# Minibinder variants against a CDGSH iron-sulfur domain-containing protein

The target was a CDGSH iron-sulfur domain-containing protein from Actinomycetes.

Target sequence: MSAEHAPVVLTPCPDGPILVRGDVEIRDAAGRTVPRRRATVALCRCGASGIKPFCDGSHKAIGFRTDDEVPRPDEPVPAPGPRAEHGGGAS

Starting binder sequence: SPLLYYLQEKMTTLHIAEQIMLRTKDKRVRRLAARIYKLVDKMGMSGMKKIERYLDIIEKILEEVLRQQ

Folding the sequences together gives this model.
């Protein structure tokens, strides 16, 4: 009864997956619930995992990089244009 | 599949360990997380039972680290 406010937390790992901790349902592309064995799972964001949506370590093999900290929510997002022309390495 | 479970457990353990190292202010906890990371990173599927045990430990450590924030 008293645990109704436990947050679900998503944390980007530098150069790697997103960790998801908390009471959240993960579904596959067919909408079926994927069983969770642990309070924490690692989700792929590099695009190269062979077991999507889960991380399999491929981010290391392809040299996946994240080049910034989480954007500050109270500042404007940089305009999309010129930053993209240098960074297109990974899929 | 056994490979799916192995990869899930291994990657979760490694990235929890990294989060602990980034967040904790306790040097002992940081060293423990770093040691677990190095050990698990080298493990193949034959180490699955050890990986599961490390994941049990490190999830509890992360819970405590996050509670203290």
């Amino acid at each position: 009864m008293s645990a109704e406010h436990a947050p679900v937390v998503l944390t980007p790992c530098p150069d790697g997956p997103i960790l998801v901790r908390g009471d959240v349902e993960i579904r596959d592309a067919a909408g079926r619930t994927v069983p969770r064995r642990r309070a924490t799972v690692a989700l792929c964001r590099c695009g190269a995992s062979g077991i999507k949506p889960f991380c399999d370590g491929s981010h290391k093999a392809i040299g996946f990089r994240t080049d910034d900290e989480v954007p500050r929510p109270d500042e404007p997002v940089p305009a999309p244009g010129p930053r993209a022309e240098h960074g297109g390495g990974a899929s | 599949s056994p490979l799916l479970y192995y990869l899930q457990e291994k990657m979760t353990t490694l990235h929890i360990a990294e989060q602990i190292m980034l967040r904790t202010k306790d040097k002992r906890v940081r060293r423990l997380a770093a040691r677990i990371y190095k050990l698990v990173d080298k493990m193949g599927m034959s180490g699955m039972k050890k990986i599961e045990r490390y994941l049990d430990i490190i999830e509890k450590i992360l819970e405590e680290v996050l509670r203290q924030q």

All structures and effects on binding were predicted by computer, not measured.

## Round 1: Q19W

Q19W, in the binder's first helix, reduced predicted binding. Gln19 had rested against target Leu19, whereas the tryptophan variant could not be placed reliably on the target. The indole may have been too bulky for a space that suited a slim, flexible amide. The starting design was kept.

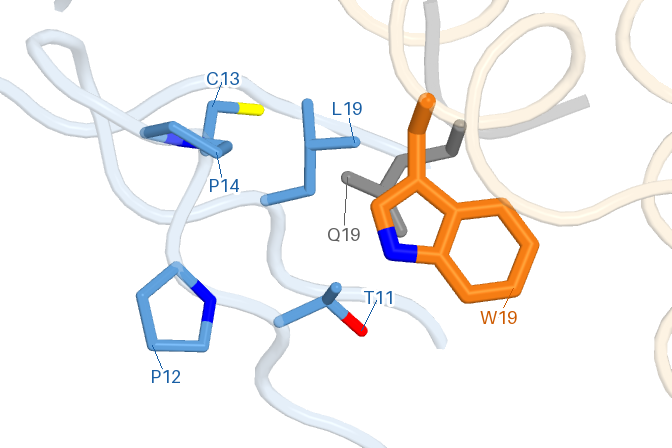
Q19W beside target Thr11, Cys13 and Leu19, with the old side chain in gray, the new one in orange and target residues in blue. These views use one predicted model apiece and draw its polar contacts as dashes; the text goes by what most predictions agree on, which may be fewer bonds.

## Round 2: D56Y

Predicted affinity decreased with D56Y, in the third helix. Binder Asp56 had formed a salt bridge with target Arg38, and with tyrosine there the complex became uncertain. A neutral ring cannot supply the negative charge that pairs with arginine, which probably accounted for the loss. The replacement was dropped.

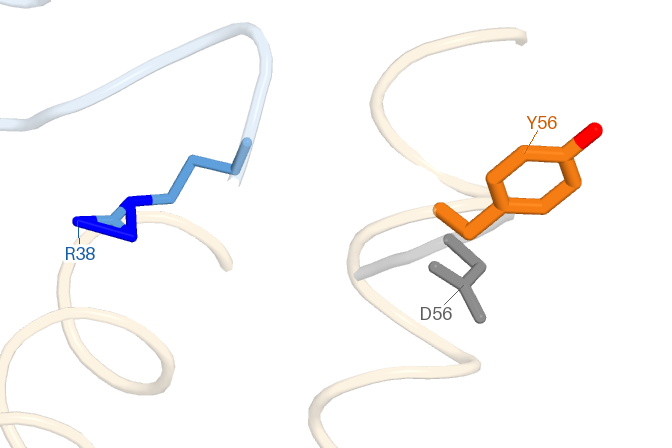
D56Y shown with target Arg38.

## Round 3: R23H

R23H, in the first helix, left predicted binding essentially unchanged. Binder Arg23 had only grazed target Thr11, and histidine made no consistent contact, suggesting that the position contributed little. A salt bridge appeared elsewhere, between binder Glu59 and target Arg38, without a net benefit. Arg23 stayed.

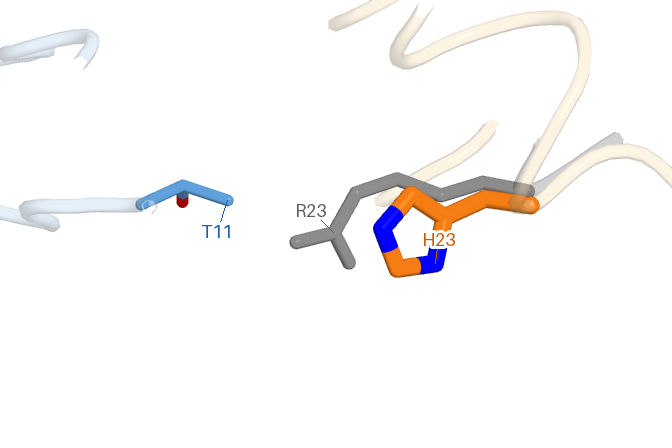
R23H near target Thr11.

## Round 4: M11Y

With M11Y, predicted affinity stayed about the same. Met11, in the binder's first helix, had lain against target Cys55, Asp56 and Gly57, and tyrosine covered the same stretch. This surface seemed to accept an aromatic ring as readily as a flexible nonpolar chain. Methionine was retained.

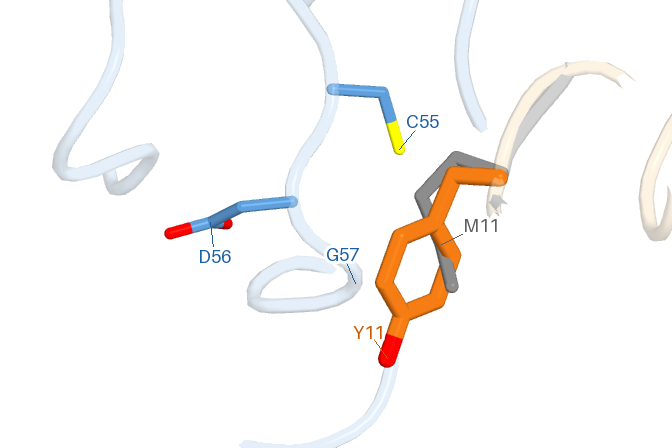
M11Y with target Cys55, Asp56 and Gly57.

## Round 5: D56W

Predicted binding was reduced by D56W. The replacement removed the third-helix carboxylate that had paired with target Arg38, and no dependable arrangement of the two chains emerged. Tryptophan and tyrosine thus fared alike, consistent with a need for negative charge, although their shared bulk could also have been responsible. The binder kept Asp56.

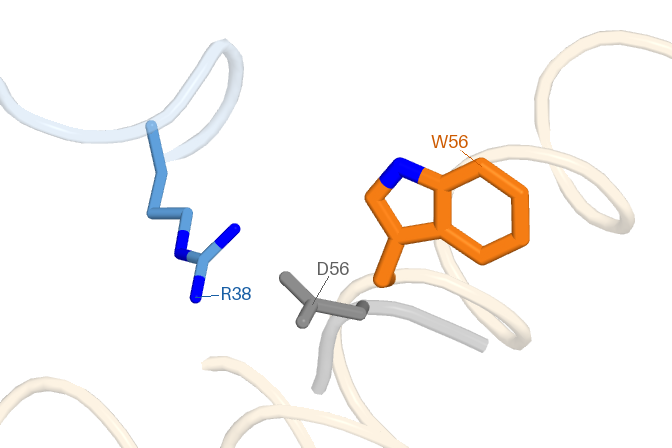
D56W beside target Arg38.

## Round 6: E59S

E59S, also in the third helix, decreased predicted affinity. Binder Glu59 had leaned on target Arg38 and hydrogen-bonded to the backbone of target Ala39 and Thr40. The serine variant's position on the target was unclear. Serine can form hydrogen bonds, but it was probably too short to reach that backbone, and it was not carried forward.

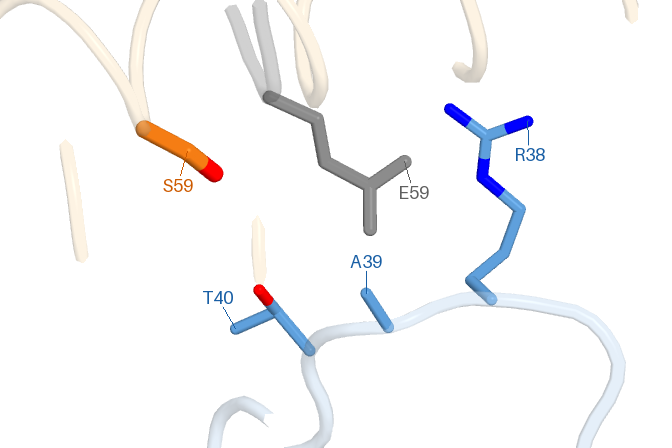
E59S with target Arg38, Ala39 and Thr40.

## Round 7: Q8G

The first-helix replacement Q8G reduced predicted binding. Binder Gln8 had packed against target Phe54, while the glycine variant gave no trustworthy complex. Glycine offers no side chain to lay against an aromatic ring and also tends to loosen helices, so either effect could have contributed. Gln8 remained.

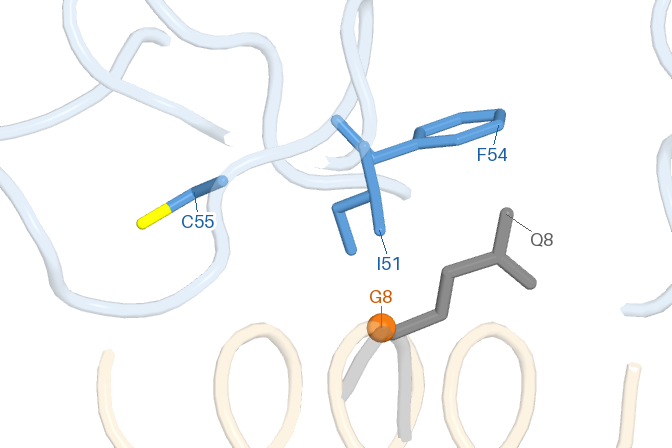
Q8G near target Ile51, Phe54 and Cys55.

## Round 8: Y37D

Predicted affinity decreased sharply with Y37D. Tyr37 had reached from the binder's second helix to hydrogen-bond with target Lys60, and the aspartate variant could not be positioned with confidence. Although aspartate can pair with lysine in principle, it likely lacked the reach of tyrosine. The replacement was discarded.

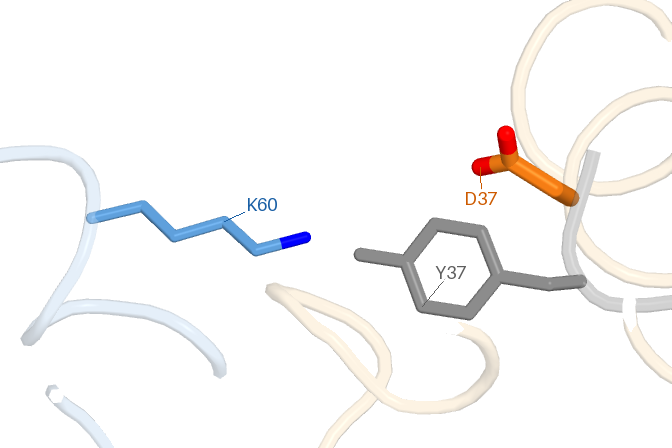
Y37D and target Lys60, with the variant laid onto the earlier design's pose.

## Round 9: H15Q

Predicted binding was about the same after H15Q. His15, in the binder's first helix, had contacted target Cys13, Pro17 and Leu19, of which glutamine kept only Pro17. Meanwhile, binder Glu18 gained a salt bridge with target Lys60, which may have offset the lost packing. The starting design remained the best design so far.

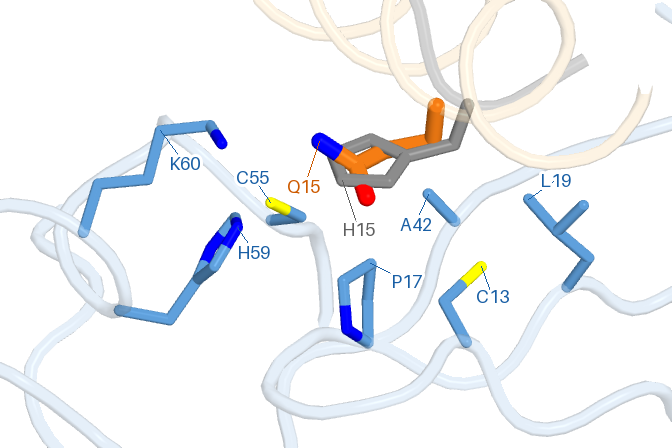
H15Q among target residues including Cys13, Pro17, Leu19 and Lys60.

## Round 10: M11R

M11R decreased predicted affinity. Where binder Met11 had covered target Cys55, Asp56 and Gly57, arginine left the binding mode unresolved, despite the nearby acidic residue. Since tyrosine had been tolerated, the site appeared to prefer a largely nonpolar side chain to a positively charged one. Arginine was not adopted.

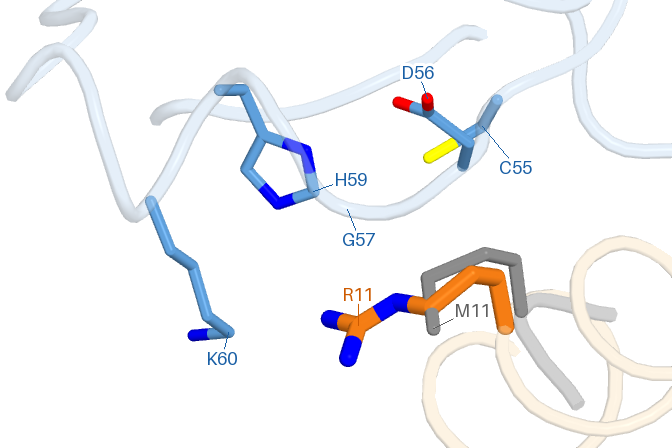
M11R with target Cys55, Asp56, Gly57, His59 and Lys60.

## Round 11: H15F

With H15F, predicted binding was reduced. Binder His15 had sat against target Cys13, Pro17 and Leu19, a seemingly good setting for phenylalanine, yet the variant had no reliable placement. Given that glutamine had been accepted, the position may have needed a polar group, or a side chain smaller than phenylalanine. His15 was kept.

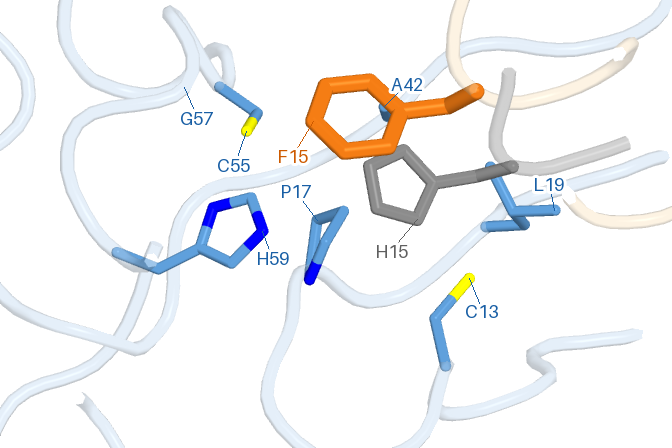
H15F amid target residues including Cys13, Pro17, Leu19 and His59.

## Round 12: L62W

L62W, in the third helix, greatly improved predicted binding. Binder Leu62 had only brushed target Arg21, whereas tryptophan packed against target Thr11. Elsewhere, binder Ile16 gained contact with target Leu19, and binder Glu59 formed salt bridges with target Arg21 and Arg38.

The large indole probably spanned a gap to the target's strand that leucine could not fill, helping neighboring side chains settle as well. This variant became the best design so far, and Trp62 was carried forward.

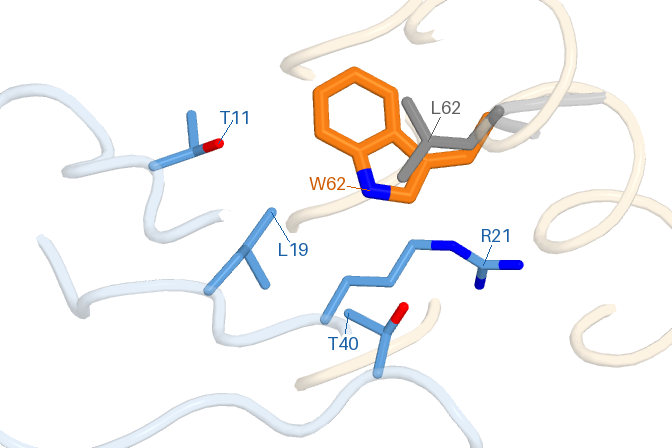
L62W with target Thr11, Leu19, Arg21 and Thr40.

## Round 13: I16M

Added to the L62W design, I16M left predicted affinity effectively unchanged. From the binder's first helix, isoleucine and methionine both touched target Leu19 and Thr40. A medium-sized hydrophobic side chain apparently sufficed, whether branched or not. Ile16 was retained.

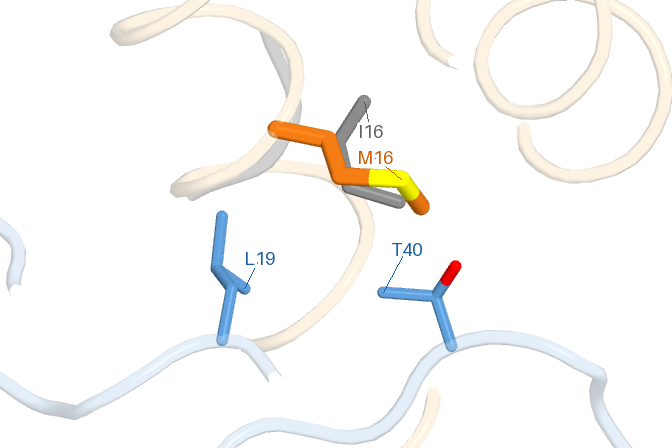
I16M beside target Leu19 and Thr40.

## Round 14: T12M

Predicted binding was strongly reduced by T12M, relative to the L62W design. Thr12, in the binder's first helix, had fitted against target Thr40, while methionine lay against target Arg38 and Val41 instead. The longer chain may have been unable to fit where the two proteins approached closely, and its new contacts did not compensate. Thr12 stayed.

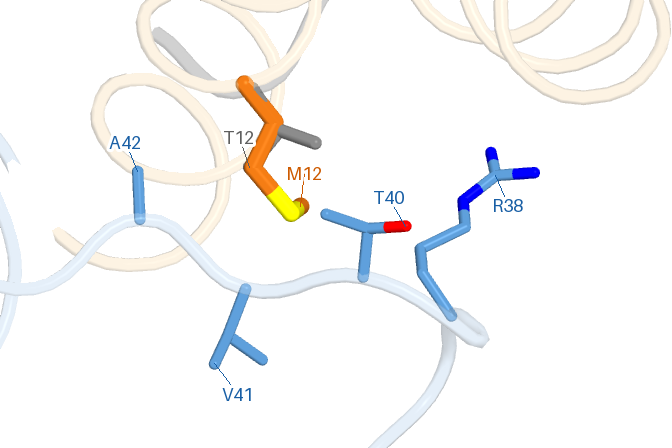
T12M with target Arg38, Thr40, Val41 and Ala42.

## Round 15: E18Q

Predicted affinity increased with E18Q, in the first helix. Binder Glu18 had made only glancing contact with target Lys60, and glutamine touched target Cys13 and Pro14 just as lightly. Compared with the L62W design, binder Leu22 gained packing against target Pro14, while binder Glu59 lost its salt bridge with target Arg38.

A neutral amide may have sat more comfortably beside this uncharged loop, though the contacts did not clearly explain the gain. E18Q/L62W became the best design so far.

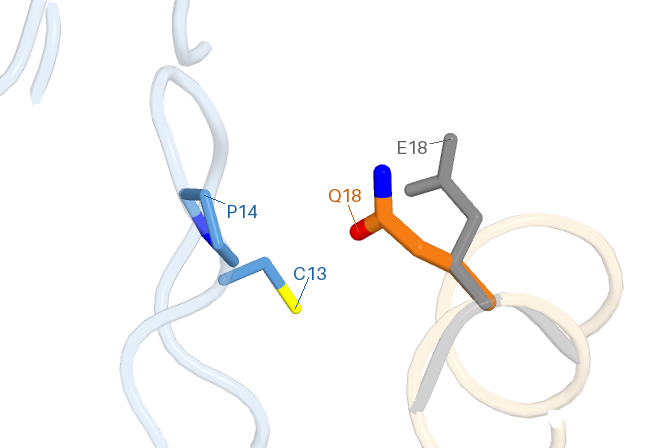
E18Q near target Cys13 and Pro14, with the old binder laid onto the new pose.

## Round 16: Q8W

Q8W caused a large decrease in predicted affinity from the E18Q/L62W design. Like binder Gln8, tryptophan contacted target Phe54, and it also reached target Val34. However, binder Glu59 lost its packing against target Ala39, so the bulky ring may have nudged the binder away from that loop. Together with Q8G, this suggested that position 8 suited an intermediate size. The replacement was dropped.

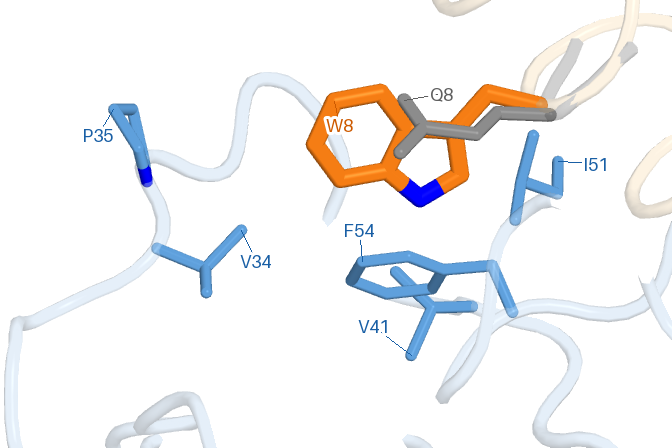
Q8W with target Val34, Pro35, Val41, Ile51 and Phe54.

## The final design

The best design overall carried E18Q/L62W. Its predicted binding was greatly improved over the start, and its interface was modelled with confidence.

Final binder sequence: SPLLYYLQEKMTTLHIAQQIMLRTKDKRVRRLAARIYKLVDKMGMSGMKKIERYLDIIEKIWEEVLRQQ

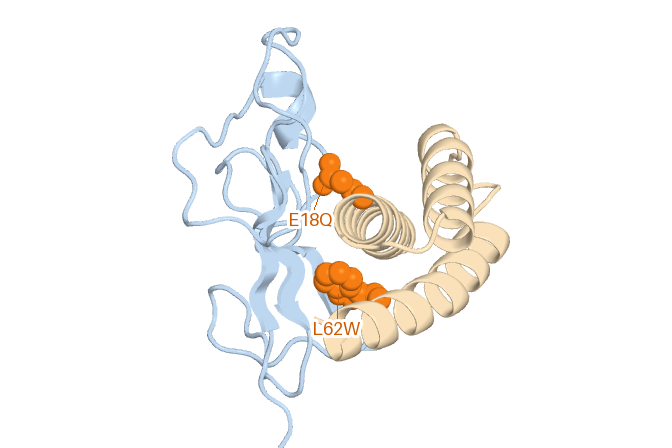
The whole final complex, with the target in pale blue, the binder in pale orange and the side chains that differ from the start as orange spheres.

## What the predictions favored

The binder's first and third helices carried most of the interface. Along the first, the predictions favored closely fitted side chains: a mid-sized Gln8 against target Phe54, a compact Thr12 against target Thr40, and a slender Gln19 against target Thr11, Cys13 and Leu19. Binder position 11 accepted methionine or tyrosine, position 15 histidine or glutamine, and position 16 isoleucine or methionine. At position 18, neutral glutamine was preferred to glutamate.

On the third helix, the largest predicted gain came from a big aromatic residue, Trp62, against target Thr11. The predictions also favored keeping binder Asp56 for its salt bridge to target Arg38, and the long binder Glu59 for its hydrogen bonds to the backbone of target Ala39 and Thr40. On the second helix, they favored Tyr37, which reached target Lys60. Further salt bridges joined binder Glu9 to target Arg38 and binder Glu63 to target Arg21, but those positions were not varied.

The predictions argued against shortening binder residues 8, 37 or 59, against arginine at 11 or phenylalanine at 15, and against trading the charge at 56 for an aromatic ring. Extra bulk was disfavored at 8, 12 and 19, which already met the target, and was rewarded only at 62, where the original side chain had scarcely reached it.